# Antibody Fv design against a TfoX N-terminal domain protein

This site on a TfoX N-terminal domain-containing protein from Paracoccaceae mixes positively charged arginines and lysines with oily methionines, leucine and phenylalanines. A binder has to cover nonpolar surface without stranding the nearby charges away from water. All structures and binding effects here are model predictions, not experimental findings.

Target: MAWDEAVAQRIRTALGPLAAETVERKMFGGLCFLLRGHMLGGASGAGMGGGALLRVGPEGEAEALALPGVAPMILRGRPMRGFVKLSPQAAADPGTLPRLVALAAAFTAALPPK

Starting Fv: VH: QVQLQESGPGLVKPSETLSLTCTVSGGSIDISSNDWGWIRQPPGKGLEWIGSIAAGGTTYYNPSLKSRVTISVDTSKNQFSLKMNSMTAADTAVYYCARGKDSDDPEEELILFFAFGYWGQGTLVTVSS VL: QSALTQPPSVSGAPGQRVAISCTGSSANFFDDNFVHWYQQLPRTAPKLLIYGDDTRPSGVPDRFSGSQSGTSASLVITGLQPEDEADYFCQSGDYSDNDVVFGTGTKVTVL

Co-folded model of the target and the binder:
Amino acid sequence: MAWDEAVAQRIRTALGPLAAETVERKMFGGLCFLLRGHMLGGASGAGMGGGALLRVGPEGEAEALALPGVAPMILRGRPMRGFVKLSPQAAADPGTLPRLVALAAAFTAALPPK
Amino acid sequence: QVQLQESGPGLVKPSETLSLTCTVSGGSIDISSNDWGWIRQPPGKGLEWIGSIAAGGTTYYNPSLKSRVTISVDTSKNQFSLKMNSMTAADTAVYYCARGKDSDDPEEELILFFAFGYWGQGTLVTVSS
Amino acid sequence: QSALTQPPSVSGAPGQRVAISCTGSSANFFDDNFVHWYQQLPRTAPKLLIYGDDTRPSGVPDRFSGSQSGTSASLVITGLQPEDEADYFCQSGDYSDNDVVFGTGTKVTVL
């Protein structure tokens, strides 16, 4: 298994009832959650350093980056606006992961469906 | 709309160096944002990736060709180039330059890695004594 | 270099469904790598048809669809049209491995 299933389960738990509205898809050796066709985030594969990736949106980014173990998502040398990467430690932290999943869910639910 | 055009010699002697240039119009080369690649197709055969300048500026090469290939960019001329040393008859092919697909949707950038959305028309290079 | 394996040819009558497989080098290849698909009409450059396993660029008809199951990927054409007669190539999209690989190619013939 290329991702930590415990992280995937923490994301499902943090999503609560909304988890039933997501589609889970294997991507990049990890597990991605899509809400109405939009990437919400996921459990990152070992090849991507493990932990989690979350789309908190541009307005949620500053709050997310203030937390320990949360960094910008870097894609080929440049930051991806509105995406953050959680270290494995941050993804296991009950004060971090559920809070950032809530931001990601709120942002993603506000987008027009694909 | 972005357009790509290959230019260079159509005939190369064995052991010589191939030099091809891709001229970009309808947009500018932005190595921070897009992939820029070279792909070839021997007559009647499939596609073979030669190498790319990936977004962010790093250049990657097909491991089987890496020892004799150089890809470079000249942003002032809006061009990127292929140099391939020690050509043999096996290198006879149509050579294409290409650019990665872009999207206005930031989440699609995650799935567009090495998806070539823009291609030149191709130029046949024959290696003959 | 290792190529992704495709059947050399498939055929169908107009209106029929054809499927093209693309097999990776390992049982979980497409769990780690996206597949992209290209259509190459005779004597033309390839055209991106599907990216990220299953996404159609603007302008590609919805009768083209893609999927993957770890070991293999598939391009399906429903409602086959005469203009679909072309070569089709899969390609891996591994952003972390730096090793872009095309499939062996499949000729689609419309009967």

HC and LC denote the binder's heavy and light chains, each numbered sequentially. Every variant is made from, and compared with, the best design so far, called the working design. Initially this is the starting Fv, which the model cannot place confidently on the target.

Variant 1. As a result of tyrosine in place of HC Phe113, predicted affinity is neither gained nor lost. The added hydroxyl in CDR-H3 leaves the placement uncertain, so there are no contacts to compare. Phe113 stays.

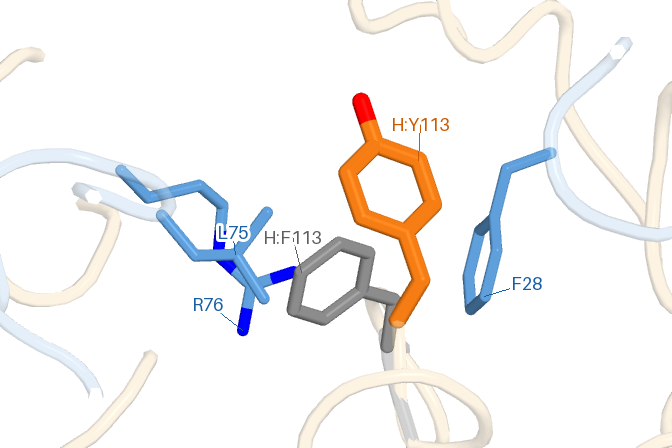
Tyrosine in place of HC Phe113 near target Phe28, Leu75 and Arg76, with the old side chain gray, the new orange and the target blue. Here and below, any dashes link polar atoms that lie close in one sampled model; only those that persist from model to model count as bonds in the text.

Variant 2. Taken on its own, leucine in place of LC Phe34 appears binding-neutral in the model. The complex is unresolved with either side chain at this CDR-L1 position, and Phe34 remains.

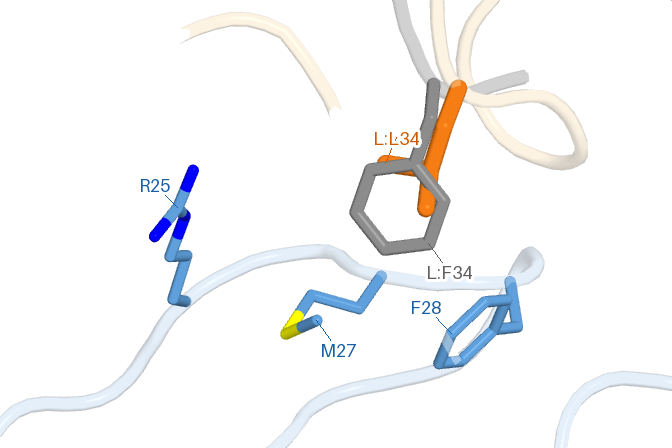
Leucine in place of LC Phe34, with target Arg25, Met27 and Phe28.

Variant 3. Should serine in place of HC Ala115 and phenylalanine in place of LC Tyr95 be adopted, the target is predicted to be held more tightly. A defined binding mode emerges. Phe95, in CDR-L3, lies against target Phe28, Met48 and Leu75, while Ser115, in CDR-H3, makes no lasting contact. Shedding a hydroxyl may suit that oily patch, but neither change is tested alone. Both enter the working design.

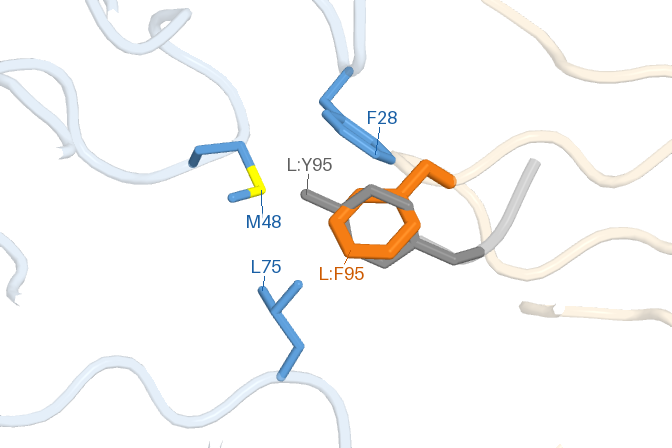
Phenylalanine in place of LC Tyr95, with target Phe28, Met48 and Leu75.

Variant 4. With glutamate in place of LC Asp31, the predicted hold is looser than the working design's. Asp31, in CDR-L1, rests against target Lys26; with glutamate, the placement becomes uncertain. The charge is unchanged, so the extra length is the likely problem. Asp31 stays.

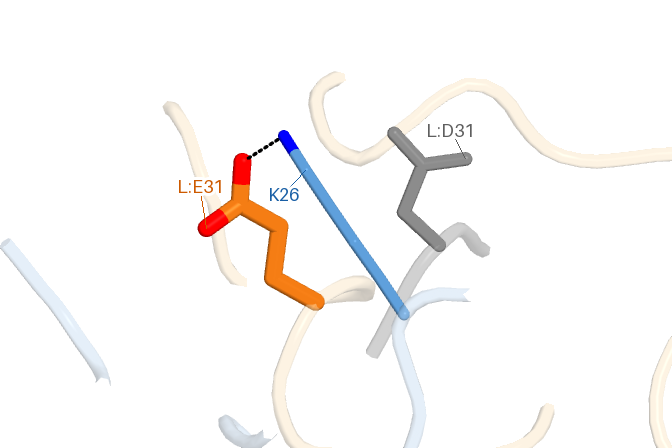
Glutamate in place of LC Asp31, with target Lys26.

Variant 5. Introduced into CDR-H2, leucine in place of HC Gly56 is a predicted improvement for binding. Both residues only graze target Gly77. HC Ala55 gains contact with that glycine, while LC Phe34 loses target Met27. These shifts do not clearly explain the gain. Leu56 is carried forward.

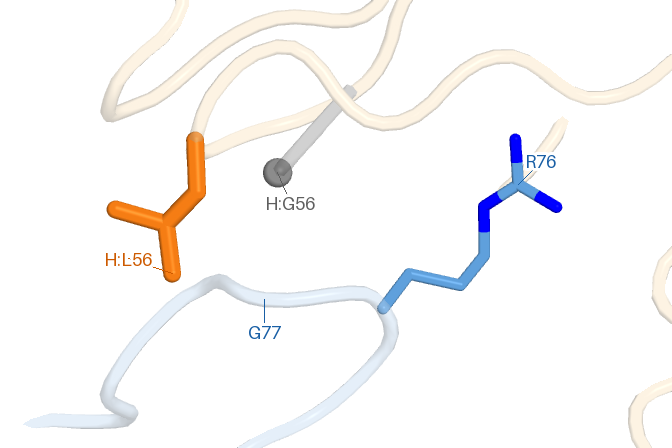
Leucine in place of HC Gly56, with target Arg76 and Gly77.

Variant 6. As a result of tyrosine in place of HC Leu110 and valine in place of HC Phe113, much predicted affinity is lost. Tyr110, in CDR-H3, keeps target Phe28 and Met39 but trades Met80 and Phe83 for Leu53, Met73 and Leu75. Val113 keeps target Leu75 and Arg76 but loses Arg78 and Met80. LC Phe95 gains target Met48. Uncovering Met80 may matter, though either change could be responsible. Neither is kept.

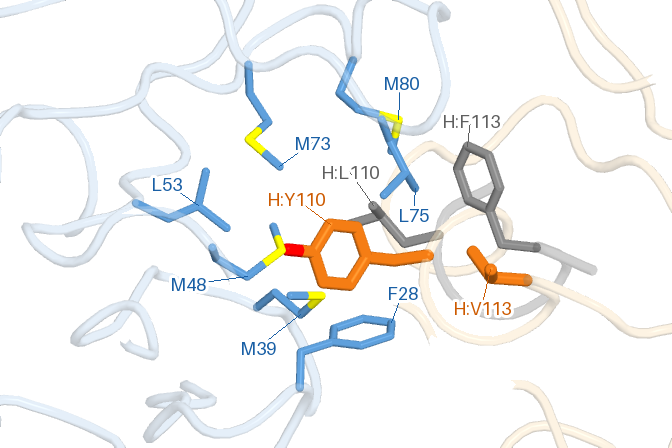
Tyrosine and valine in place of HC Leu110 and Phe113, with target Phe28, Met39, Leu75, Met80 and neighbors.

Variant 7. Taken together, tryptophan in place of HC Ser33 and glutamine in place of LC Asp53 appear to disfavor binding in the model. Trp33, in CDR-H1, preserves the backbone hydrogen bond to target Arg78 and adds packing there, and LC Phe34 regains target Met27. However, neutral Gln53, in CDR-L2, merely brushes target Arg25, where aspartate forms a salt bridge. That lost pairing is a plausible but unisolated cause. Both changes are dropped.

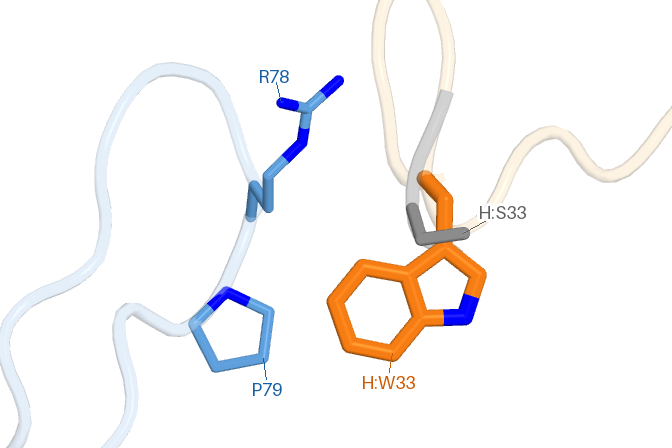
Tryptophan in place of HC Ser33, with target Arg78 and Pro79.

Variant 8. Should valine be adopted in place of both HC Leu110 and LC Phe34, the target is expected to be held more weakly. Both valines still touch target Phe28, but Val110 gives up Met39, Met80 and Phe83. It is probably too short for this patch, although Val34 may share the cost. The working design stands.

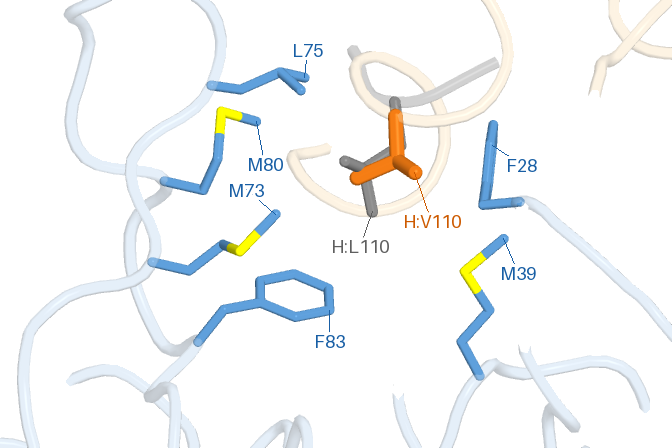
Valine in place of HC Leu110, with target Phe28, Met39, Met80, Phe83 and neighbors.

Variant 9. With tryptophan in place of HC Asp35, the predicted hold is far looser than the working design's. Asp35, in CDR-H1, forms a salt bridge with target Arg76. The bulky, uncharged ring cannot replace it, and the complex loses its defined arrangement. Asp35 stays.

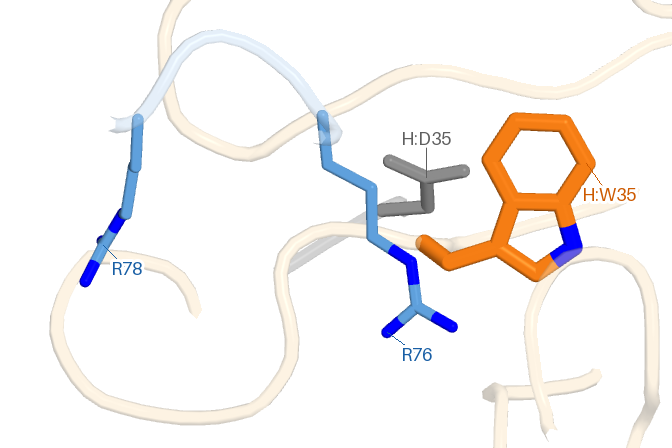
Tryptophan in place of HC Asp35, with target Arg76 and Arg78.

Variant 10. Introduced at the same position, glutamine in place of HC Asp35 is a major predicted setback. The placement is again uncertain. Since a smaller, polar replacement fares badly too, the lost charge opposite target Arg76 probably matters more than bulk alone. Asp35 is retained.

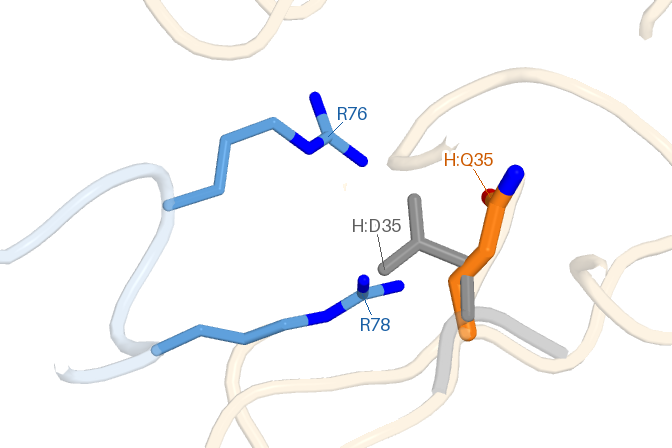
Glutamine in place of HC Asp35, laid onto the earlier design's pose, with target Arg76 and Arg78.

Variant 11. As a result of glutamate in place of LC Asp32, predicted affinity is gained. Either residue sits against target Gly29. Neighboring LC Asp31 gains a backbone-to-backbone hydrogen bond with target Phe28, while HC Pro106 loses target Phe83. The benefit may come indirectly, from better seating of CDR-L1. Glu32 joins the working design.

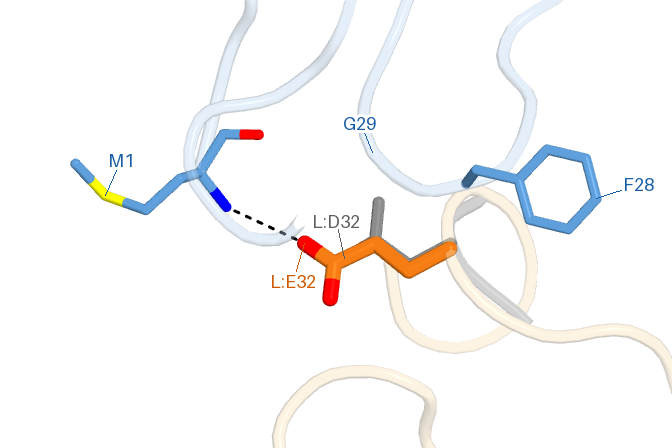
Glutamate in place of LC Asp32, with target Met1, Phe28 and Gly29.

Variant 12. Taken on its own, phenylalanine in place of LC Asn98 appears to disfavor binding strongly in the model. Asn98, in CDR-L3, hydrogen-bonds to target Arg76. The ring cannot make that bond and may crowd the site, and no reliable placement remains. Asn98 stays.

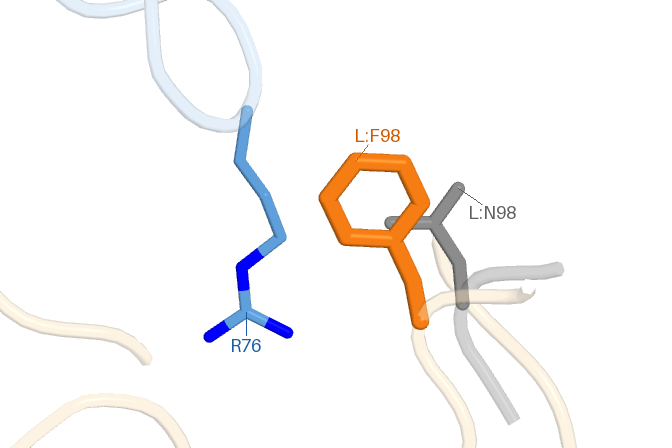
Phenylalanine in place of LC Asn98, with target Arg76.

Variant 13. Should serine in place of LC Asp31 be adopted, the target is predicted to be held much more weakly. Asp31 now offers packing and a salt bridge to target Lys26, plus the backbone bond to Phe28. Serine only skims Lys26 and Met27, though HC Leu110 picks up target Met39. Together with variant 4, this suggests that both charge and length matter. Asp31 remains.

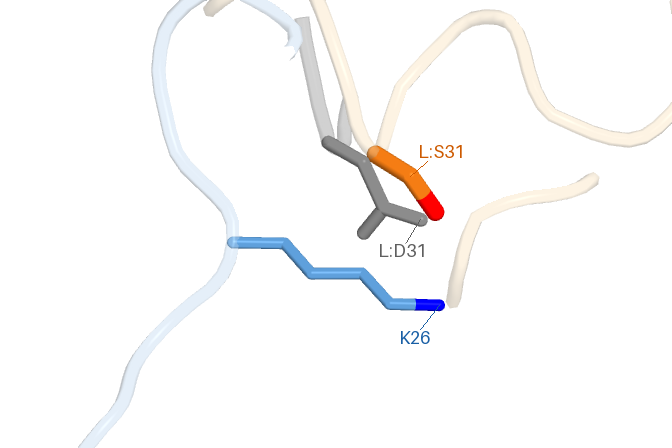
Serine in place of LC Asp31, with target Lys26.

Variant 14. With methionine in place of HC Leu110, the predicted hold is firmer than the working design's. Leucine by now touches only target Met80 and Phe83; methionine adds Phe28, Met39, Met73 and Leu75. Its long, flexible chain seems to fit the patch better. HC Pro106 regains target Phe83, while HC Glu107 loses packing against target Arg55. Met110 is kept.

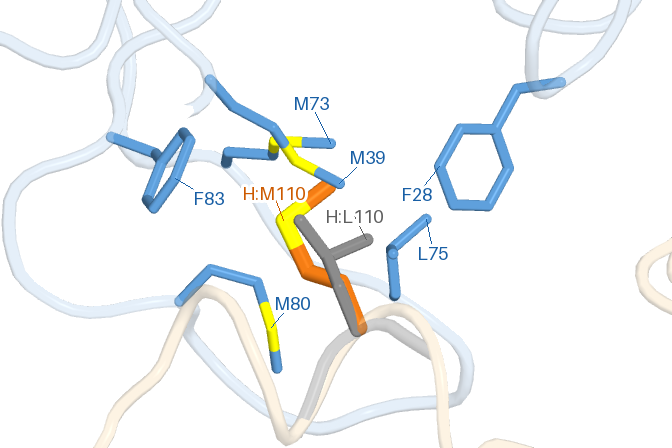
Methionine in place of HC Leu110, with target Phe28, Met39, Met73, Leu75, Met80 and Phe83.

Variant 15. Introduced into CDR-L3, glutamine in place of LC Asn98 is a large predicted setback. The hydrogen bond to target Arg76 survives, so the contacts do not explain the loss. Both replacements tried are larger than asparagine, suggesting limited room. Asn98 stays.

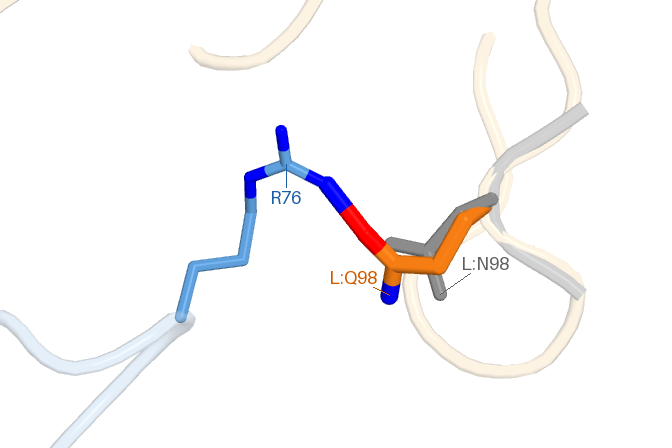
Glutamine in place of LC Asn98, with target Arg76.

The best design overall is variant 14, carrying HC Leu56, Met110 and Ser115 with LC Glu32 and Phe95. It is predicted to bind far better than the starting Fv, through a confidently modelled interface.

Final Fv: VH: QVQLQESGPGLVKPSETLSLTCTVSGGSIDISSNDWGWIRQPPGKGLEWIGSIAALGTTYYNPSLKSRVTISVDTSKNQFSLKMNSMTAADTAVYYCARGKDSDDPEEEMILFFSFGYWGQGTLVTVSS VL: QSALTQPPSVSGAPGQRVAISCTGSSANFFDENFVHWYQQLPRTAPKLLIYGDDTRPSGVPDRFSGSQSGTSASLVITGLQPEDEADYFCQSGDFSDNDVVFGTGTKVTVL

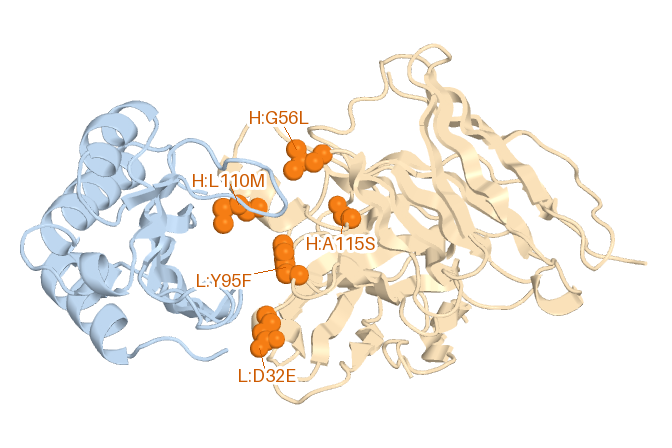
The final complex, target pale blue and binder pale orange, with side chains that differ from the start as orange spheres.

The predictions favor nonpolar contact at the center. HC Met110 spans the target's methionine-rich patch, HC Phe113 covers target Leu75, Arg76, Arg78 and Met80, and LC Phe34 and Phe95 meet target Phe28.

Around this center, they favor acidic partners for the target's charges. HC Asp35 pairs with target Arg76 and Arg78, and LC Asp31 with target Lys26, while compact LC Asn98 hydrogen-bonds to Arg76. LC Asp53 and Asp54 pair with target Arg25. HC Asp105, Glu107, Glu108 and Glu109, none tested by substitution, collectively engage target Arg55, Arg78 and Lys114. HC Leu56 and LC Glu32 are also favored, probably for indirect reasons.

The predictions argue against neutralizing HC Asp35 or LC Asp31, lengthening LC Asp31 or enlarging LC Asn98. On the weaker evidence of paired changes, they also discourage shrinking HC positions 110 and 113, placing tyrosine at HC 110, or removing the charge of LC Asp53.